# Substitutions in a nanobody designed against the ribonuclease P protein component

The target was the ribonuclease P protein component from Micrococcales.

Target sequence: MVVVQMRTHSMTDPGPTRVGFVVSKAVGDAVTRNRVKRILRHAVAARLSQIGEGQDIVIRALPSASHGVSTTGSRRLRAEVDTLLDRVCESSPSRPSPLVSR

Starting nanobody, numbered sequentially rather than by an antibody scheme: QVQLQESGGGLVQAGGSLRLSCAASGTIFSIDLMGWYRQAPGKEREFVATIFSDRDITYADSVKGRFTISRDNAKNTVYLQMNSLKPEDTAVYYCAVLSNDPDYASLSRFYWGQGTQVTVSS

Predicted starting complex, target first:
């Protein structure tokens, strides 16, 4: 239902992470697209700490994401987005945890 | 370029209250999401609460009913009212925003604040 792509910025001055939400007209009308985009926004919001800085992330809704407006479809869409976000964050070139307390 | 300034952290006894503020400044077009995240010593940074420009609010289960997020869009400021604080709430609290990109309508830029310490003693 979705594609997630992440690219790390230049090493010397990465700047802020950029997040793109691409919900094409093939997904549906404006009401449908807004509902799908809301699900994607919430999924990113829950994972902002894992994404970090210096990344470009694009989340593209495929036409089948239109199923995400139903109760069952919205849970499946969210679960798919969460899985993909976790996967791209795991393959991040990030270094070991920065902070050790106690 | 967006700068975030958190304030309102400190030391408080269990059962007490604190109010965090975070003001966004700099080159701002519009802010879609404002939120609070926290990182306890030795743990990963975790989601606490978010509020979108259309006033859609989400809380982490661990703070629901005790914390209240709000925003003042005219001041580009987000607040976190924290009541009934527990020692488990001890963390550095980070403000975050997604600011819409002026040049690319489908993109948003994500910024973190520097963090403010909240310590809840038992």
């Amino acid at each position: 239902m979705v594609v997630v792509q992440m690219r790390t910025h230049s090493m010397t001055d990465p700047g802020p992470t950029r997040v793109g939400f691409v919900v094409s007209k093939a997904v549906g009308d404006a009401v449908t697209r807004n509902r799908v985009k809301r699900i994607l926004r919430h999924a990113v919001a829950a994972r902002l700490s894992q994404i970090g800085e210096g990344q470009d992330i694009v989340i593209r809704a495929l036409p089948s994401a239109s199923h995400g407006v139903s109760t069952t479809g919205s849970r499946r869409l969210r679960a798919e987005v969460d899985t993909l976000l976790d996967r791209v964050c795991e393959s991040s070139p990030s270094r070991p945890s920065p902070l050790v307390s106690r | 370029q967006v700068q975030l300034q958190e304030s309102g952290g400190g030391l408080v006894q269990a059962g007490g209250s604190l109010r965090l503020s975070c003001a966004a400044s700099g080159t701002i077009f519009s802010i879609d999401l404002m939120g609070w995240y926290r990182q306890a010593p030795g743990k990963e940074r975790e989601f606490v609460a978010t509020i979108f420009s259309d006033r859609d609010i989400t809380y982490a289960d661990s703070v629901k009913g005790r914390f209240t997020i709000s925003r003042d869009n005219a001041k580009n400021t987000v607040y976190l009212q924290m009541n009934s604080l527990k020692p488990e709430d001890t963390a550095v609290y980070y403000c975050a925003v997604l600011s819409n990109d002026p040049d690319y309508a489908s993109l948003s830029r994500f910024y973190w604040g520097q963090g403010t310490q909240v310590t809840v003693s038992s």

All structures and effects described here came from computational prediction, and none was measured.

## CDR3 and CDR1 side chains

The complex between the target and the alanine 105 to proline mutant was predicted to be about as tight as that of the parent, here the starting nanobody. This CDR3 position made no lasting contact with the target as either residue. Proline restricts the backbone, but that restriction apparently neither helped nor hindered, and Ala105 was kept.

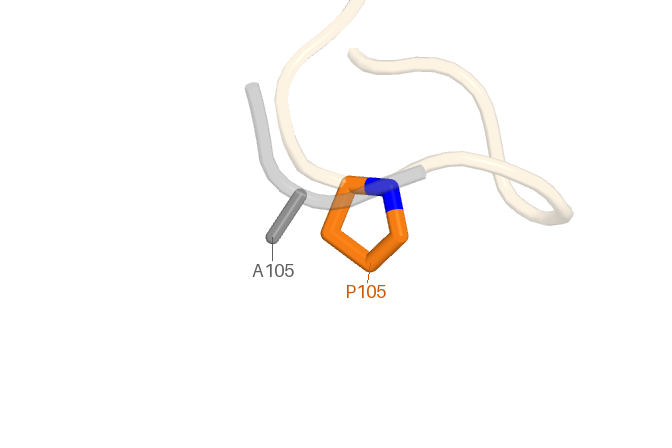
Alanine 105 to proline, with no target residue near enough to draw; close-ups show the old side chain in gray, the new one in orange and target residues in blue. Only one of the repeated predictions is pictured each time, with dashes for its possible hydrogen bonds; the text follows the consensus of the predictions, so the two can differ.

Introducing leucine 98 to lysine and tyrosine 111 to arginine, both in CDR3, greatly decreased the predicted affinity. In the parent, Leu98 had grazed the target's Val19, and Tyr111 had rested against its Pro16. The mutant could not be placed reliably on the target. Positive charges may have been poorly suited to these nonpolar neighbors on an arginine-rich protein, although the two effects could not be separated. Both substitutions were discarded.

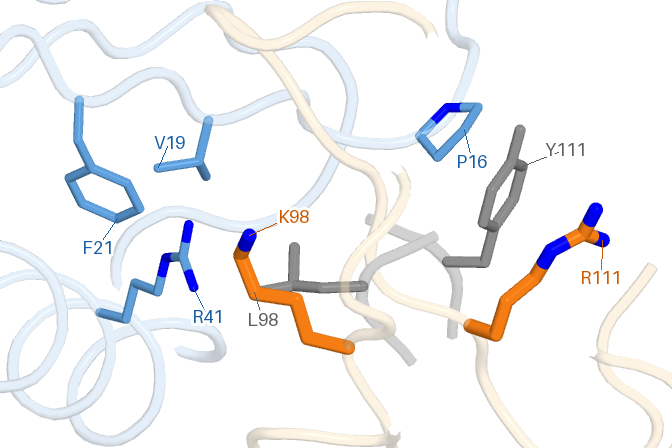
Leucine 98 to lysine and tyrosine 111 to arginine, with target Pro16, Val19, Phe21 and Arg41.

Computationally, the binder carrying leucine 33 to arginine and serine 108 to valine bound far less favorably than the parent. Leu33 in CDR1 had packed against Ala45 on a target helix, while Ser108 in CDR3 had formed a backbone-to-backbone hydrogen bond with Val19 on a target strand. Again no dependable binding geometry emerged. Arginine might have been too long and charged for the helix surface, or the branched valine might have crowded the strand pairing. Neither was carried forward.

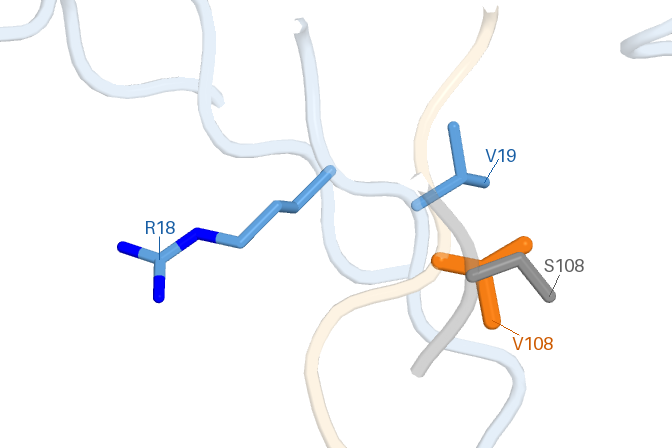
Serine 108 to valine beside target Arg18 and Val19, with the mutant laid onto the parent's pose.

## CDR2 at the helix and CDR3 at the strand

The mutant combining phenylalanine 52 to leucine with serine 106 to asparagine was predicted to form a tighter complex than the parent. In CDR2, Phe52 had lain against the target's Arg41 and His42, whereas Leu52 lay against Arg38 and His42 of the same helix. In CDR3, Asn106 preserved the backbone hydrogen bond that serine had made with target Phe21 and also packed against that residue. Further packing appeared between the binder's Asp32, Leu98 and Phe110 and the target's Arg41, Phe21 and Val19, respectively. The pair may have let both loops settle more closely, but neither substitution could be credited alone. This mutant became the parent.

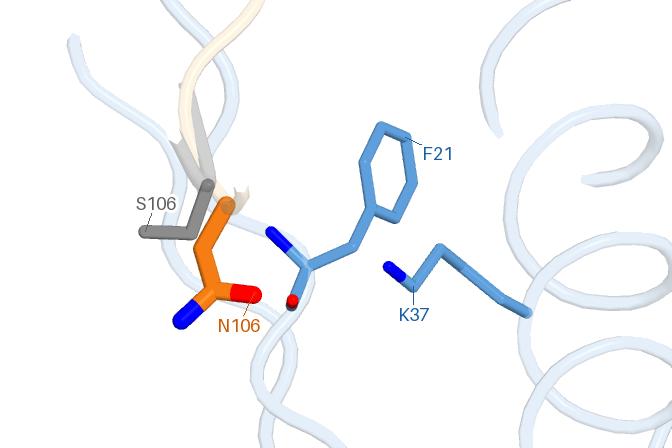
Serine 106 to asparagine, with target Phe21 and Lys37.

Changing aspartate 56 to serine in CDR2 left the predicted affinity essentially unchanged. Like aspartate, serine packed against the target's Arg38 and hydrogen-bonded to its His42, suggesting that a small polar group sufficed without a negative charge. New contacts from binder Thr50 to target Ala45 and from binder Leu107 to target Arg18 brought no evident benefit. Asp56 was retained.

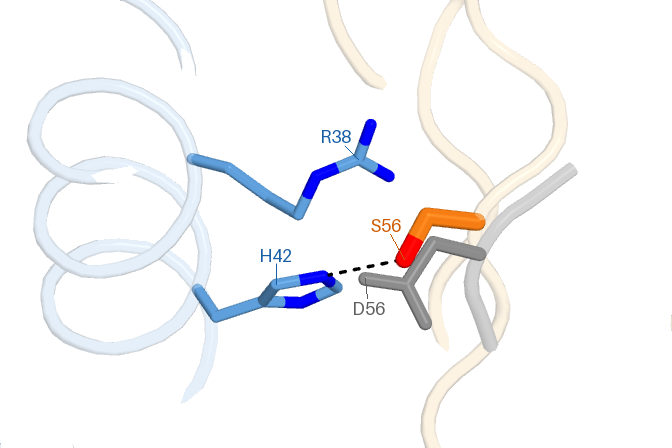
Aspartate 56 to serine, with target Arg38 and His42.

## CDR3 around the target's Thr17, Val19 and Leu48

In the model, the binder carrying phenylalanine 110 to leucine bound more favorably than the parent. Phe110 had packed against the target's Val19, Val44 and Leu48, a nonpolar patch shared by the strand and the helix. Leu110 packed against Thr17 and Leu48 and kept the backbone hydrogen bond to Thr17. Elsewhere, binder Thr50 gained contact with Ala45, and binder Leu98 shifted from Phe21 to Val19, while packing of Asp32 on Arg41 and of Leu52 on Arg38 was lost. Because contacts were traded rather than simply added, the gain may have reflected an easier fit for the smaller, still hydrophobic side chain. Leu110 was carried forward.

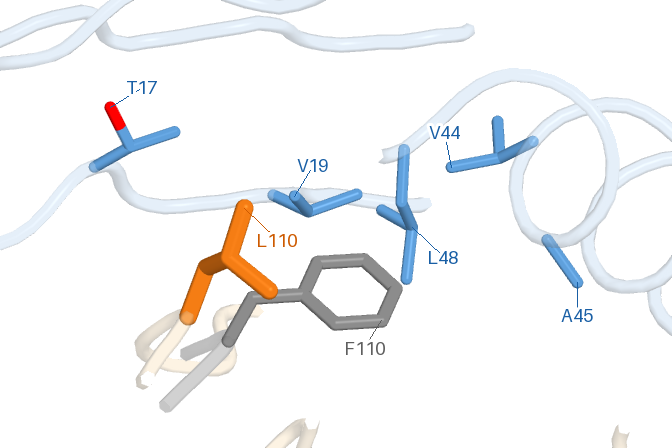
Phenylalanine 110 to leucine, with target Thr17, Val19, Val44, Ala45 and Leu48.

The mutant with leucine 33 to tyrosine and leucine 110 to lysine was expected to bind the target less tightly than the parent. Tyr33 rested on target Ala45, as leucine had. Lys110 kept the contacts with Thr17 and Leu48, and added hydrogen bonds to the backbone of target Ile51 and Gly52 and a salt bridge to Glu53. Binder Arg109 gained packing on Arg18, but binder Asp54 lost its salt bridge to Arg38. The new polar bonds may not have repaid the cost of drawing a charge out of water, or the larger tyrosine may have displaced the binder slightly. Both leucines were kept.

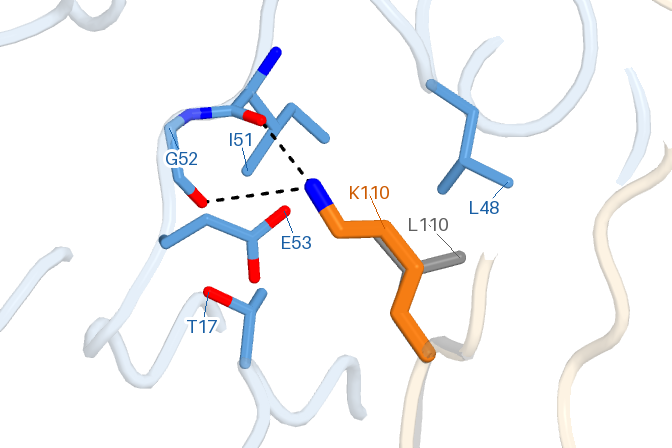
Leucine 110 to lysine, with target Thr17, Leu48, Ile51, Gly52 and Glu53.

Introducing leucine 98 to glutamine together with leucine 107 to valine lowered the computed affinity. Leu98 had packed on the target's Val19, but glutamine only brushed Val19 and Leu48. Likewise, Leu107 had packed on Arg18, but the shorter valine only skimmed Arg18, Val19 and Gly20. Binder Asn106 gained a hydrogen bond to Lys37, and binder Thr50 lost its contact with Ala45. Looser packing along the strand was a plausible cause, and the parent was retained.

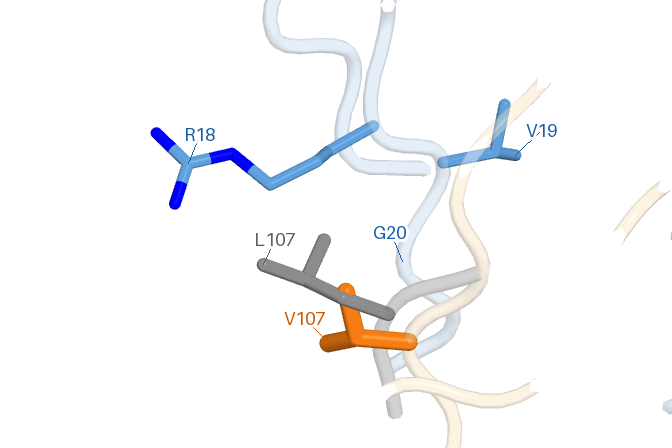
Leucine 107 to valine, with target Arg18, Val19 and Gly20.

Computationally, the binder carrying leucine 110 to aspartate bound much less favorably than the parent. Where leucine had lain against the target's Thr17 and Leu48, aspartate yielded no trustworthy model of the complex. A short, charged side chain probably could neither cover the nonpolar patch nor remain well hydrated there. This agreed with the loss seen in the mutant containing Lys110, and leucine stayed in place.

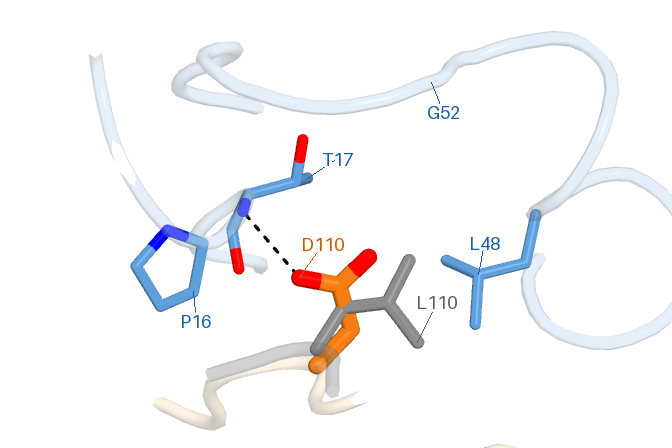
Leucine 110 to aspartate, with target Pro16, Thr17, Leu48 and Gly52.

The complex with the leucine 107 to aspartate mutant was predicted to be about as tight as the parent complex. Aspartate gave up leucine's packing on target Arg18, made only glancing contact with Arg18 and Val19, and formed no salt bridge. The binder's Arg109 also came close to the like-charged Arg18. Tolerance of so large a chemical change suggested that this side chain mattered little, and pointed to Gln98 as the likelier problem in the earlier double mutant. Leu107 was kept.

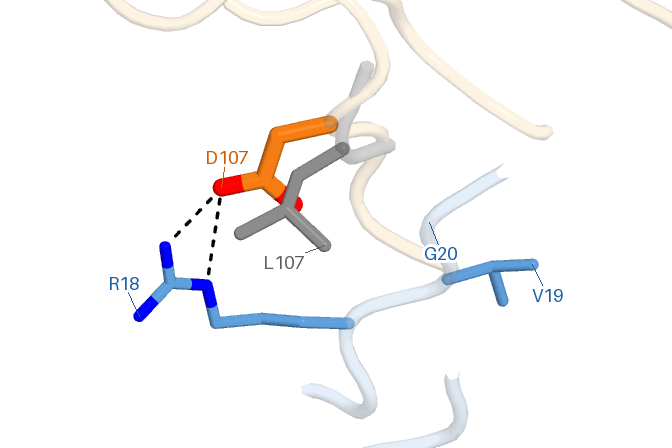
Leucine 107 to aspartate, with target Arg18, Val19 and Gly20.

Replacing leucine 98 with tyrosine sharply decreased the predicted affinity. Tyrosine maintained the packing on target Val19 and extended it to Leu48, and binder Arg109 gained contact with Arg18, so the contacts alone did not explain the loss. The rigid ring and its hydroxyl may have been hard to accommodate between the strand and the helix. Taken with the mutants containing lysine or glutamine here, the result suggested a need for a nonpolar side chain of moderate size. Leu98 was retained.

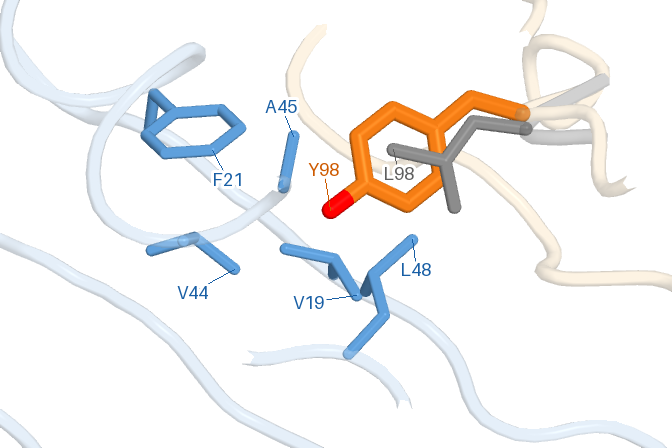
Leucine 98 to tyrosine, with target Val19, Phe21, Val44, Ala45 and Leu48.

## CDR2 beside the target's His42

In the calculations, the binder carrying threonine 58 to glutamine bound more favorably than the parent. Thr58 had hydrogen-bonded to the target's His42. Gln58 packed against His42, bonded to its backbone and reached a further hydrogen-bond partner in target Arg78. The longer side chain, with an amide able both to donate and to accept, appeared well suited to bridging these helical residues. This mutant became the parent.

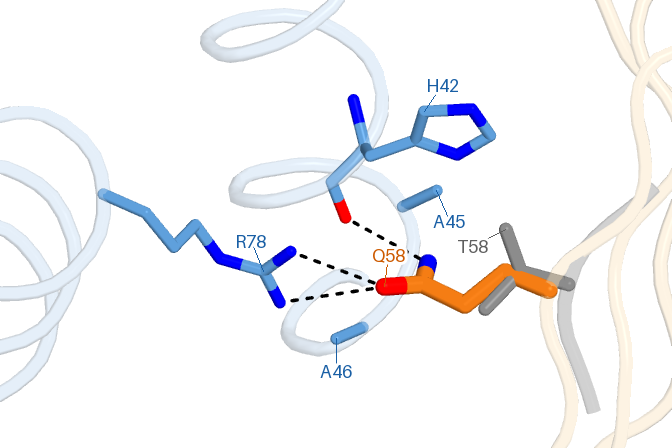
Threonine 58 to glutamine, with target His42, Ala45, Ala46 and Arg78.

## CDR3 margins and the surroundings of the target's Arg41

The serine 99 to aspartate mutant was modelled as binding about as tightly as the parent. Neither residue made persistent contact with the target from this CDR3 position. Binder Gln58 gained a further hydrogen bond to His42, while binder Leu107 lost its packing on Arg18. An added negative charge without a direct partner apparently offered little, even against a basic target, and Ser99 was kept.

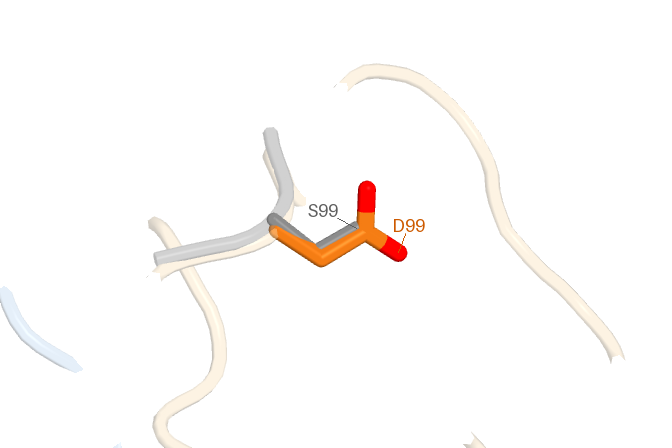
Serine 99 to aspartate, with no target residue near enough to draw.

Introducing arginine 109 to tyrosine into CDR3 had no clear effect on the predicted affinity. Arginine had packed against the target's Pro16, and tyrosine covered both Pro16 and Arg18, while binder Asn106 regained packing on Phe21. Neither the added contact nor the removal of a positive charge near Arg18 gave an advantage, which suggested a permissive position. Arg109 remained.

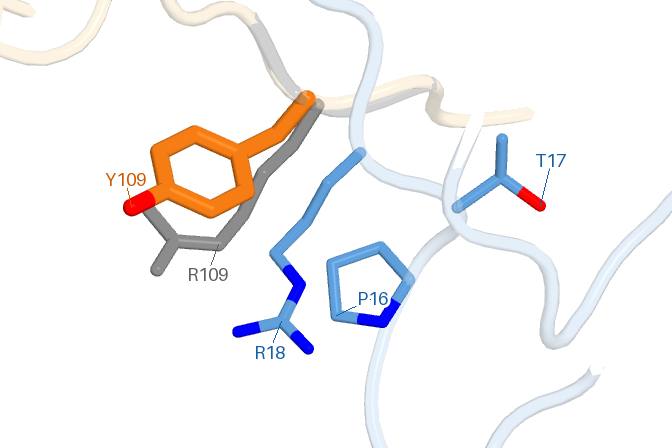
Arginine 109 to tyrosine, with target Pro16, Thr17 and Arg18.

Computationally, the binder carrying aspartate 32 to asparagine bound comparably to the parent. The salt bridge from this CDR1 residue to the target's Arg41 gave way to a hydrogen bond between the binder's backbone and the same arginine. The ion pair therefore seemed dispensable, perhaps because water competes effectively for such charges. Asp32 was kept.

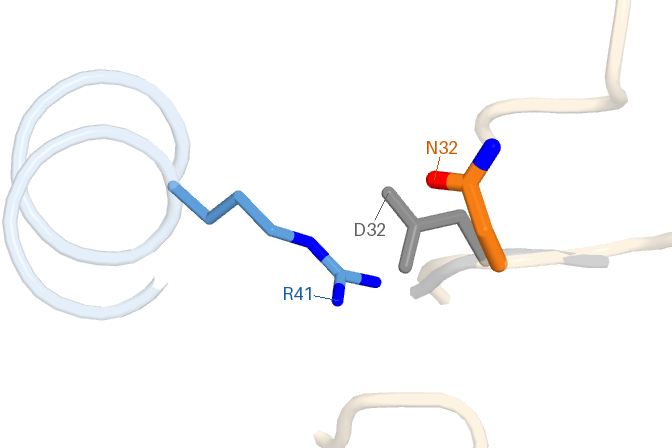
Aspartate 32 to asparagine, with target Arg41.

The complex formed by the asparagine 100 to threonine mutant was predicted to be as tight as that of the parent, or nearly so. This CDR3 position had no stable contact with the target before or after substitution. The binder lost the salt bridge from Asp32 to Arg41 and the packing of Leu107 on Arg18, again suggesting that neither was essential. Asn100 was retained.

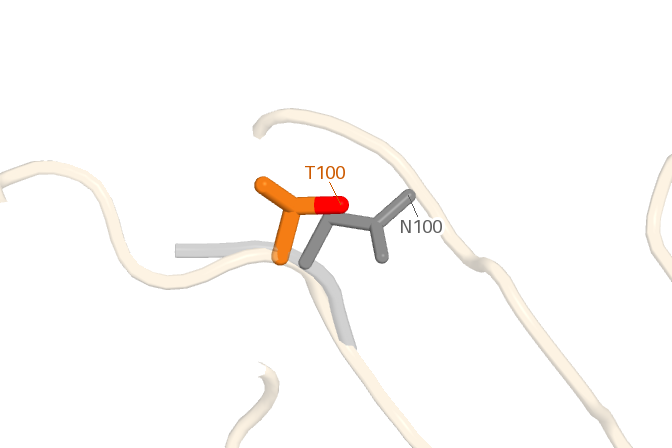
Asparagine 100 to threonine, with no target residue near enough to draw.

Introducing isoleucine 31 to aspartate and leucine 52 to phenylalanine decreased the expected affinity. Ile31 in CDR1 had not engaged the target steadily, whereas Asp31 hydrogen-bonded through its backbone to target Arg41, and the neighboring Asp32 lost its salt bridge to that residue. Phe52 kept leucine's packing on Arg41 and His42 and added Ala45. Since the salt bridge had been lost before without penalty, it was an unlikely sole cause. The result was consistent with a preference for leucine at position 52, but neither mutant that changed this position did so in isolation. Both substitutions were discarded.

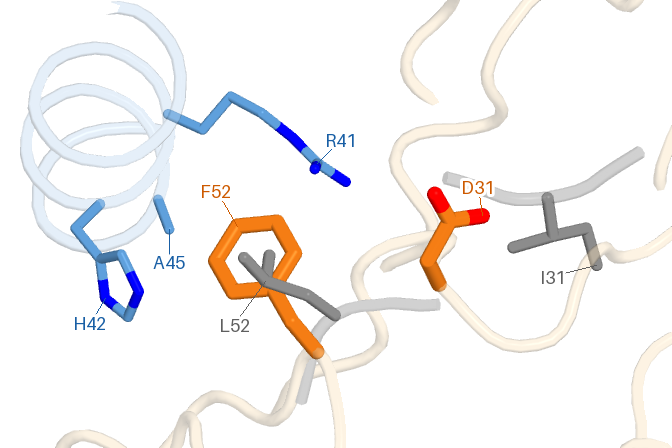
Leucine 52 to phenylalanine and isoleucine 31 to aspartate, with target Arg41, His42 and Ala45.

## The complete interface

The best design carried phenylalanine 52 to leucine, threonine 58 to glutamine, serine 106 to asparagine and phenylalanine 110 to leucine. It was predicted to bind far more strongly than the starting nanobody, with a confidently modelled interface.

Final sequence: QVQLQESGGGLVQAGGSLRLSCAASGTIFSIDLMGWYRQAPGKEREFVATILSDRDIQYADSVKGRFTISRDNAKNTVYLQMNSLKPEDTAVYYCAVLSNDPDYANLSRLYWGQGTQVTVSS

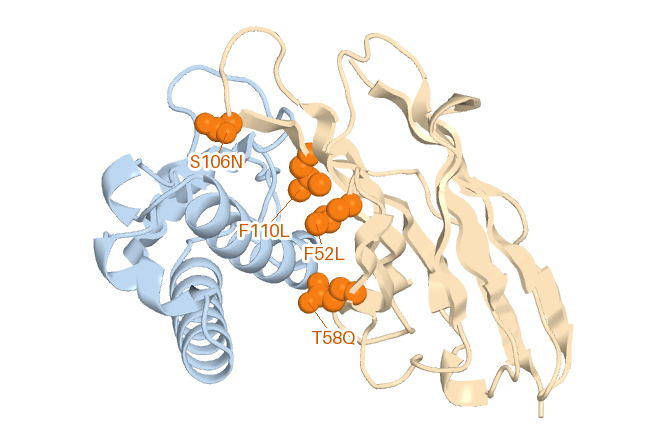
The final complex, with the target in pale blue, the binder in pale orange and the side chains that differ from the start as orange spheres.

The predictions favored a binder that engaged the target's strand and helix together. The backbone of binder residues 106, 108 and 110 paired with target Phe21, Val19 and Thr17. Beside this pairing, medium-sized aliphatic side chains were preferred, with Leu98 against target Val19 and Leu110 against target Thr17 and Leu48. Along the helix, the models favored a long, neutral hydrogen-bonding residue at binder position 58 to join His42 and Arg78. Leu52 and Asn106 were favored as a pair. Binder Leu33 and Thr50 covered Ala45, and the unvaried framework residues Tyr37, Arg45, Phe47 and Trp112 met the target from Ala45 to Ser49.

The predictions disfavored aromatic bulk at binder positions 98 and 110, aspartate at 110 and probably other charged or polar residues at either site. Positive charges at 33 and 111 were also suspect, though tested only alongside other substitutions. Positions 32, 56, 99, 100, 105, 107 and 109 tolerated the changes tried. Overall, well-fitted nonpolar packing and well-placed hydrogen bonds appeared to matter more than matching the target's positive charge.